The starting design is a 79-residue minibinder that lays two helices across a bacterial YtkA-like domain-containing protein. All structures and binding outcomes here are computed predictions, with no affinity measurements behind them.

Target: MKKLLVLFLLTVTLISCTTEDSETEITTNESTSGSTAATVNLTVINSSSATQSGYIVMMFNREVKENQPLPEILFQKTSNSDGKVSFDLEDYIAKNGNGPYYFEAFLQTSNGFSLESITHPTFLVTSGQIRTTSIIVK

Starting binder: NLADRPLTEEQLRRFFRAIIRNLRQLIESIRHFLRVVRENPGISEEEIRRMLRIIRHMAENLIQNIEDFFRLLERYLNQ

Modelled complex:
């Protein structure tokens, strides 16, 4: 019940915040003109919320399914000692569009890659936007 | 510039399905958090805060995705 109410309120708020004529991409602190490059920041964590290094995070333009071959890997990066990986996507999205893009975490095996993520962050990436979230692994 | 490419119904459907999948995962993460707290009475305040921060980030990203979906839908309907 409360979750549905929160979703409803968020929808109404989003509509109000995007009022038509004053929508100048938030003249506030984050201008897209000459500003920050589009970036996706992910932190790899386990179910106890501990950061996990050494995971290979891959970006795709379609959903990954365990019983099917991997889609084309668009980018891959390995999580650092703080469990973090960062993708600078400004030039990529200018050429290829805003997504949606799908992220998964893997471990290298002798026969390829083992899908380890149990959450599957997916979102659009727009010019100048910074997206930050976690990806949970087994 | 590439933001002006024509949208397809298939792109909208794929993104909507992804949003629903992410919503399920948020719900599962909340259920997992509640289970951990219930089953570990000695859990530290710091571990609780860390888990809640993760859930908050997932929720914030879901909210942004919902907003993005309606912007895409509006663009699709107006093209």
């Amino acid at each position: 019940m409360k979750k549905l109410l929160v979703l409803f309120l968020l929808t109404v708020t989003l509509i109000s915040c995007t009022t038509e004529d004053s929508e100048t991409e938030i003249t506030t602190n984050e201008s897209t003109s000459g500003s920050t490059a589009a970036t996706v920041n992910l932190t790899v964590i386990n179910s106890s919320s501990a950061t996990q290094s050494g995971y290979i995070v891959m970006m795709f333009n379609r959903e990954v399914k365990e019983n099917q071959p991997l889609p084309e890997i668009l980018f891959q990066k390995t999580s650092n000692s703080d469990g973090k990986v960062s993708f600078d996507l400004e030039d990529y999205i200018a050429k290829n569009g805003n997504g949606p893009y799908y992220f998964e975490a893997f471990l290298q095996t002798s026969n390829g890659f083992s899908l380890e993520s149990i959450t599957h962050p997916t979102f659009l990436v727009t010019s100048g936007q910074i997206r930050t979230t976690s990806i949970i692994v087994k | 510039n590439l933001a002006d490419r024509p949208l397809t119904e298939e792109q909208l459907r794929r993104f909507f399905r992804a949003i629903i999948r992410n919503l399920r995962q948020l719900i599962e993460s909340i259920r997992h958090f509640l289970r951990v707290v219930r089953e570990n009475p000695g859990i530290s305040e710091e571990e609780i805060r860390r888990m809640l921060r993760i859930i908050r980030h997932m929720a914030e990203n879901l909210i942004q995705n919902i907003e993005d979906f309606f912007r895409l839908l509006e663009r699709y309907l107006n093209q």

On the binder's first helix, F15 rests against target P100 and L124, R21 forms a salt bridge with target E63, and N22 hydrogen-bonds to the target backbone at H120 and T122. On the second, I54 meets target I45 and S49, while N61, Q64, N65 and D68 gather around target R131. Binder L2, in the N-terminal loop, reaches target K95 and N96. Each step alters the template, meaning the best binder so far, and is compared with it.

What does N22Q do to the starting design?

Prediction: It ranks worse. Glutamine keeps the hydrogen bond to the backbone of target H120 but loses the one to T122, and the binder shifts. The extra methylene probably carries the amide too far to serve both.

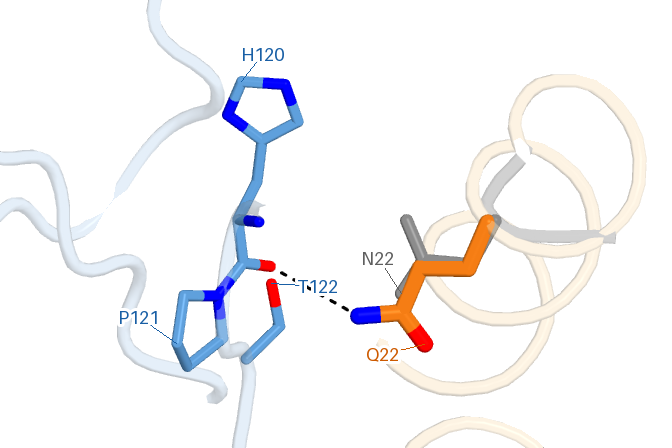
N22Q beside target H120, P121 and T122, with the old side chain gray, the new one orange and target residues blue. Only one of the repeated predictions is pictured each time, with dashes for its possible hydrogen bonds; the text follows the consensus of the predictions, so the two can differ.

How do R21S and E67F fare together?

Prediction: The pair brings a loss. Serine hydrogen-bonds to target E63 but gives up arginine's salt bridge and its contacts with target H120 and T122. Binder position 67, previously without a steady partner, now meets target S16. The missing charge pair is a plausible cause, though neither substitution is tested alone.

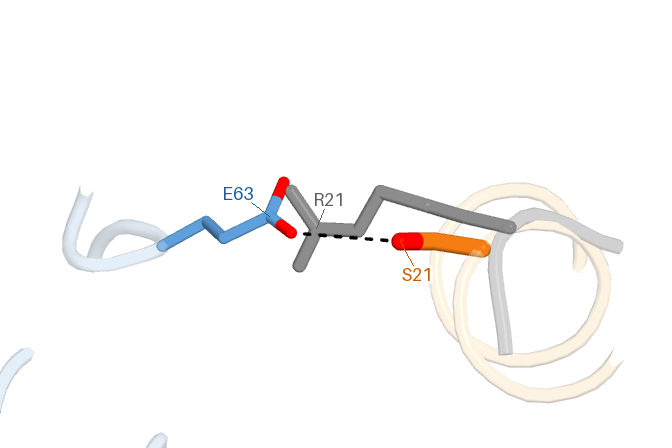
R21S with target E63.

What follows from H57I, on the second helix?

Prediction: A gain, making this the template. Histidine only grazes target T133, and isoleucine only grazes target I45 and S134, so local contacts explain little. The benefit may come from a shift that brings binder L7 to target N98, and binder Q11 to target G99 and L124.

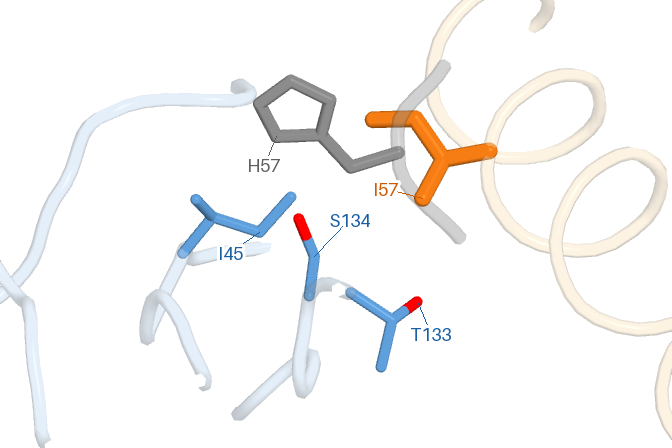
H57I among target I45, T133 and S134.

What if the first helix takes both F15Q and Q25E?

Prediction: The design ranks better, and both substitutions carry forward. Like phenylalanine, Q15 lies against target L124, but it also meets F123 and hydrogen-bonds to the backbone of T122 and L124. Binder position 25 trades a bond to the backbone of target I118 for packing and hydrogen bonding with H120. Both polar groups seem to suit this target loop, but their contributions cannot be separated.

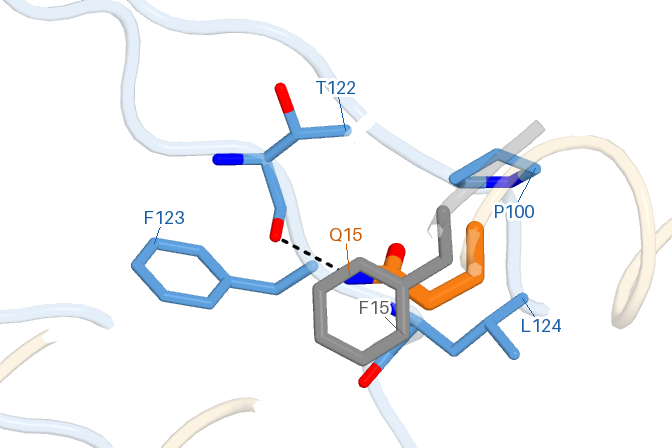
F15Q with target P100, T122, F123 and L124.

How does the template respond to L2P?

Prediction: With a large loss. Leucine nestles against target K95 and N96 while its backbone bonds to that of A94. Proline holds no lasting contact, and neighboring binder N1 and A3 let go of target A94 and I93. In this pose, the loop appears to lose its anchor.

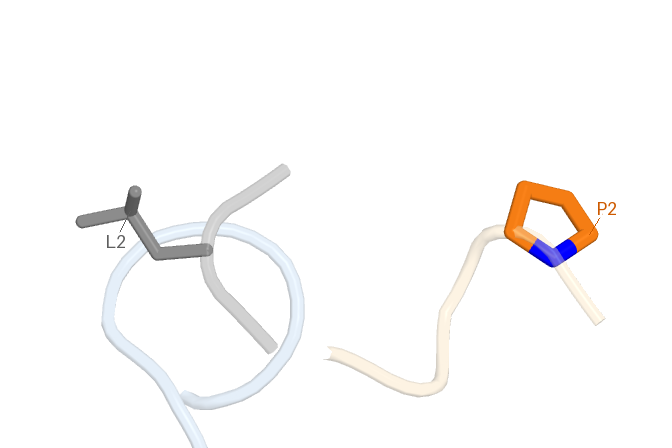
L2P, with no target residue near enough to draw.

Where does Q15G rank?

Prediction: Far worse than the template. Glycine merely brushes target P100 and L124, losing glutamine's packing and its hydrogen bonds to the target backbone. Nearby binder L7 and Q11 lose contacts too. Removing the side chain probably leaves a gap, and glycine may also loosen the helix.

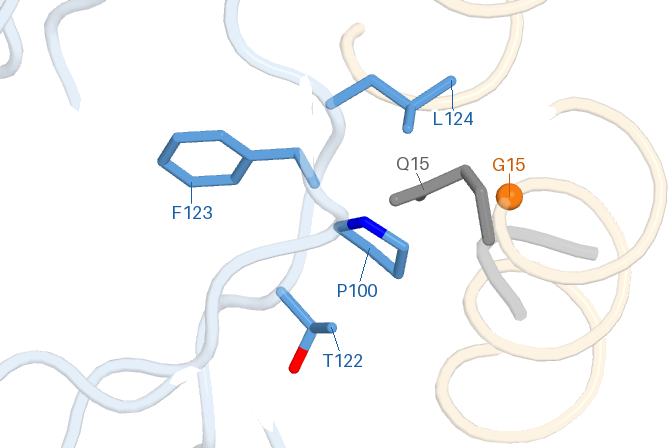
Q15G near target P100, T122, F123 and L124.

What comes of L2I, which swaps leucine for its isomer?

Prediction: The loss is large. The backbone bond to target A94 survives, but packing against K95 and N96 disappears. Isoleucine branches closer to the backbone, suggesting that shape matters here beyond hydrophobicity.

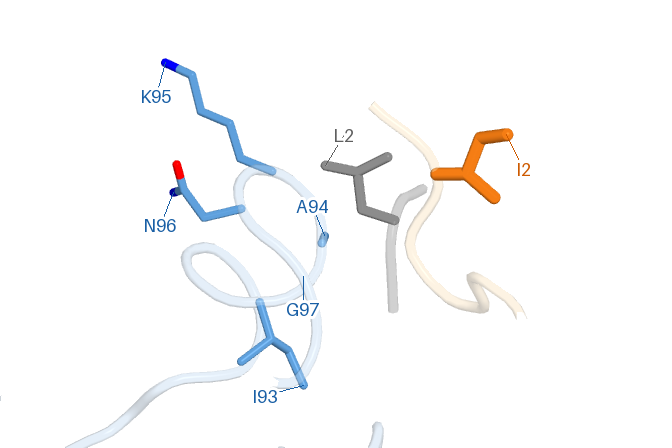
L2I alongside target residues I93 through G97.

What is the effect of V37L, on the first helix?

Prediction: The rank is about level, and the template keeps valine. Neither side chain steadily engages the target, which may explain the indifference, although the binder shifts and its R21 loses a hydrogen bond to target H120.

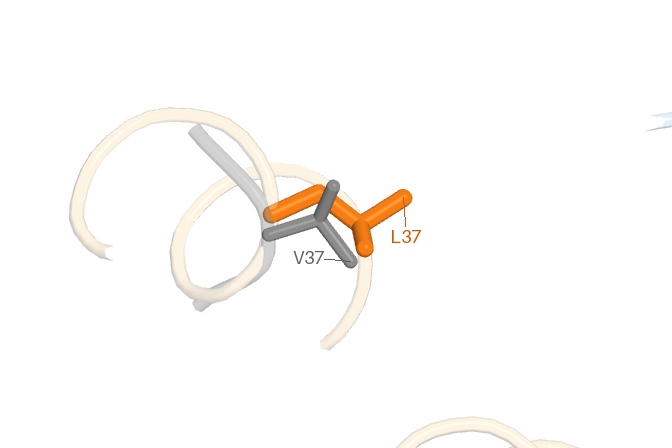
V37L, with no target residue within drawing range.

How does the charge reversal R38D turn out?

Prediction: It ranks worse. Arginine has only a glancing contact with target K3, and aspartate has no steady one, so the site itself offers little explanation. The pose changes, however, and binder A3 and L7 part from target I93 and N98, hinting at an indirect cost.

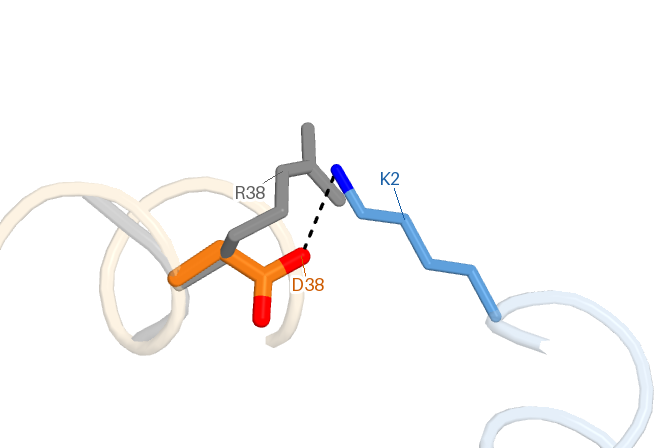
R38D with target K2.

And R14E, near the other end of that helix?

Prediction: This step is a loss. Glutamate still lies against target P100 but lacks arginine's hydrogen bond to the backbone of target N61, probably because a carboxylate cannot donate to a carbonyl. Binder Q15 also loses contacts with target T122 and L124.

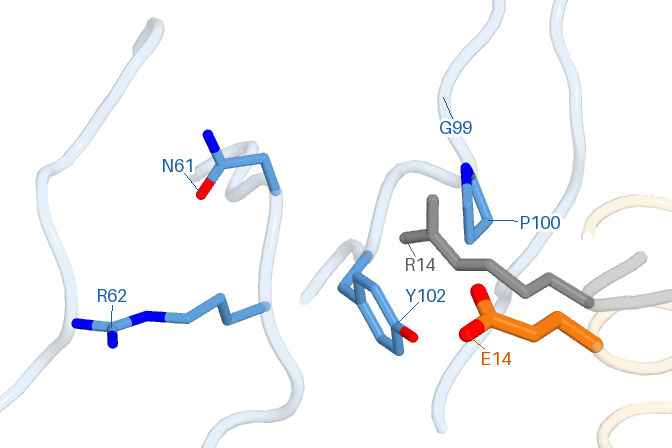
R14E among target N61, R62, G99, P100 and Y102.

What happens with I54T, on the second helix?

Prediction: It ranks better and joins the template. Isoleucine leans on target S47 and S49, whereas threonine hydrogen-bonds to S49 and packs against I45. Its hydroxyl and methyl groups seem to match this mixed surface. The binder also resettles: its L2 reaches target G97, while its N-terminal loop loses backbone bonds to target I93 and A94.

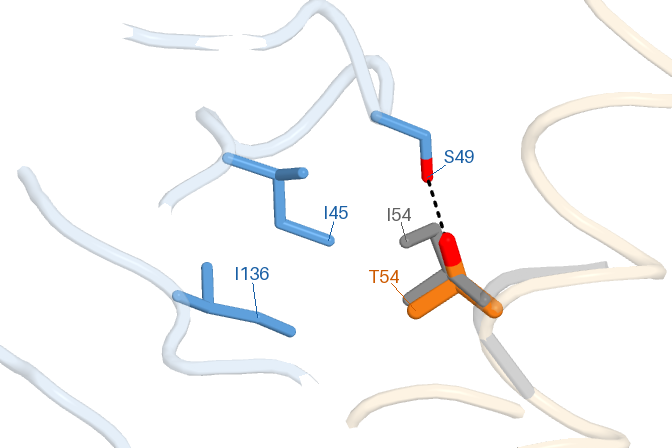
I54T with target I45, S49 and I136.

What does L2P do on this template?

Prediction: The rank hardly moves, and leucine stays. Here leucine contacts target N96 and G97, and proline finds packing against K95 and N96. Unlike in the earlier step, proline stays in touch with the target and there is no bond to A94 to lose, which may explain why it is tolerated.

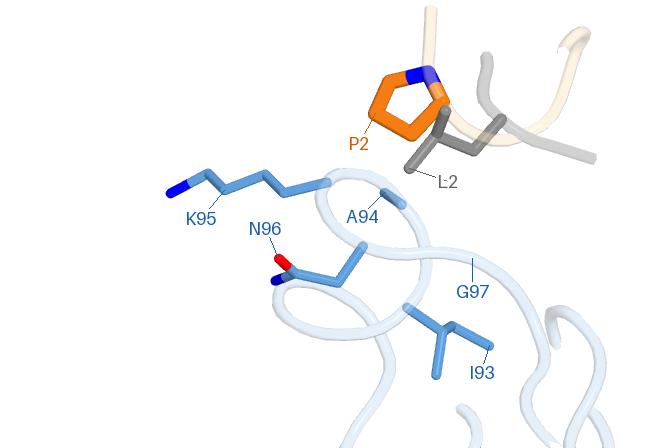
L2P alongside target residues I93 through G97.

How does F70N, an aromatic-to-polar substitution, compare?

Prediction: It comes out roughly even and is not kept. Phenylalanine rests on target L9, while asparagine only skims L9 and T13. That hydrophobic contact apparently contributes little.

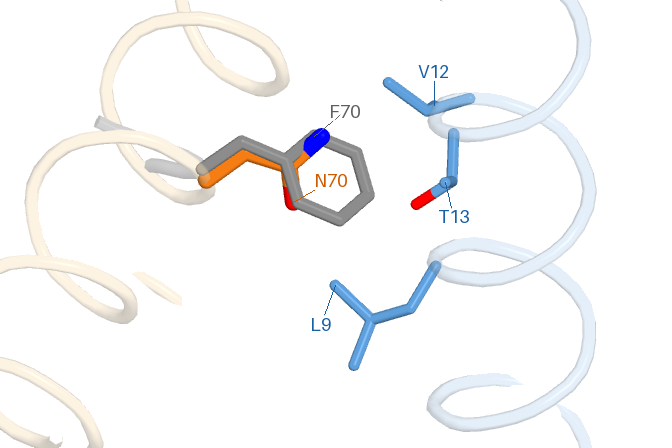
F70N near target L9, V12 and T13.

What about I20L, on the first helix?

Prediction: There is no appreciable change, so isoleucine remains. Neither residue has a lasting target contact, and their similar size and hydrophobicity probably make them interchangeable here.

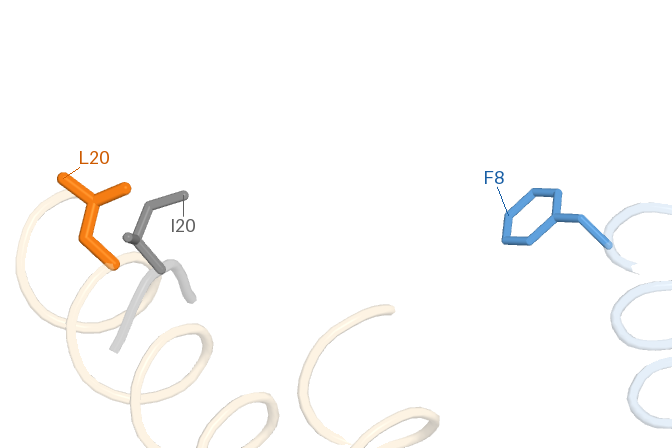
I20L with target F8.

Where does Q64L leave the design?

Prediction: About where it was, and glutamine is retained. Both side chains lie against target R131, and a shift brings binder D68 against target L124. Position 64 seems to supply packing that does not require an amide.

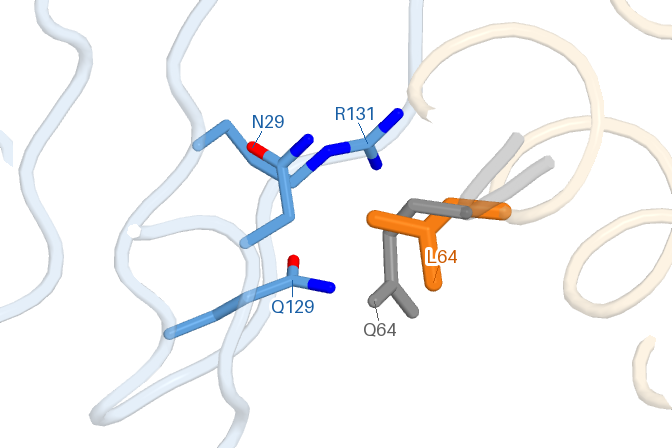
Q64L with target N29, Q129 and R131.

What results when F70Y adds a hydroxyl to the ring?

Prediction: A near tie, leaving the template unchanged. Tyrosine gives up the contact with target L9 and finds no steady replacement. As with asparagine, that contact looks dispensable.

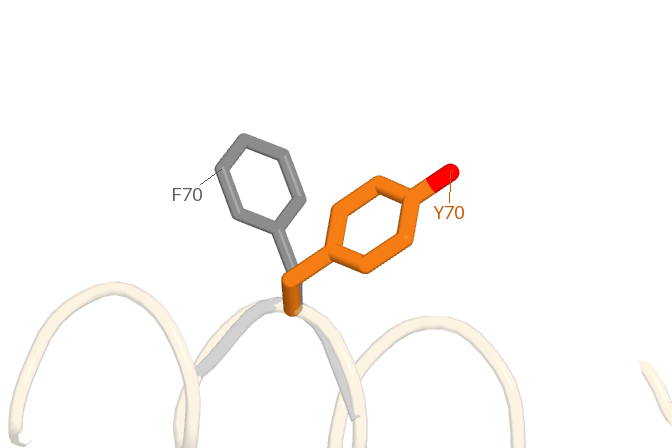
F70Y, with no target residue close enough to show.

How does L72A, late in the second helix, fare?

Prediction: It brings a gain and is kept. Leucine and alanine both sit at the fringe of target L124, so local contacts do not explain it. Farther away, binder L2 and A3 regain their backbone bonds to target A94 and I93, which may account for the benefit.

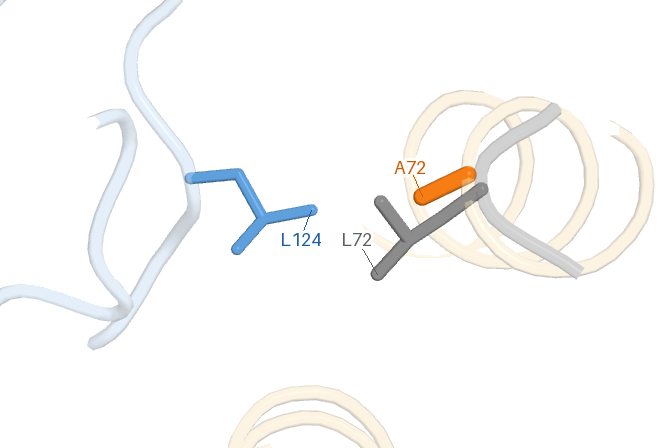
L72A beside target L124.

The best design overall combines F15Q, Q25E, I54T, H57I and L72A, for a large predicted gain over the start.

Final binder: NLADRPLTEEQLRRQFRAIIRNLRELIESIRHFLRVVRENPGISEEEIRRMLRTIRIMAENLIQNIEDFFRALERYLNQ

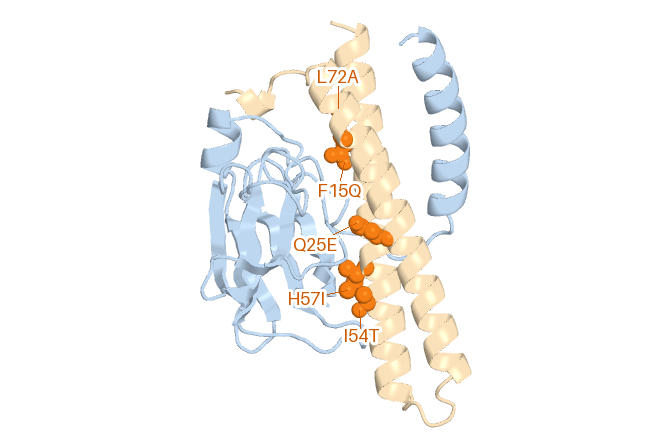
The final complex, with the target pale blue, the binder pale orange and side chains that differ from the start as orange spheres.

Against this target, the predictions favor a first helix that pairs polar side chains with exposed loops. Binder R14 donates a hydrogen bond to the backbone of target N61, binder R21 pairs with target E63, and the short amide of binder N22 bridges the target backbone at H120 and T122. Binder Q15 and E25, favored as a pair, cover target P100, F123 and L124, and T119 and H120, respectively.

On the second helix, they favor threonine at 54 between target I45 and S49, isoleucine at 57 against target T133, and a small alanine at 72. Binder N61, N65 and D68 provide a polar network around target R131, though none is varied. In the binder's N-terminal loop, leucine at 2 suits target K95 and N96, with backbone pairing alongside.

The substitutions tried at binder positions 20, 37, 64 and 70 make little difference. Predicted binding suffers with glycine at 15, a longer amide at 22, acidic residues at 14 or 38, R21S combined with E67F, and isoleucine at 2. Proline at 2 is tolerated only in the template where it still packs against the target.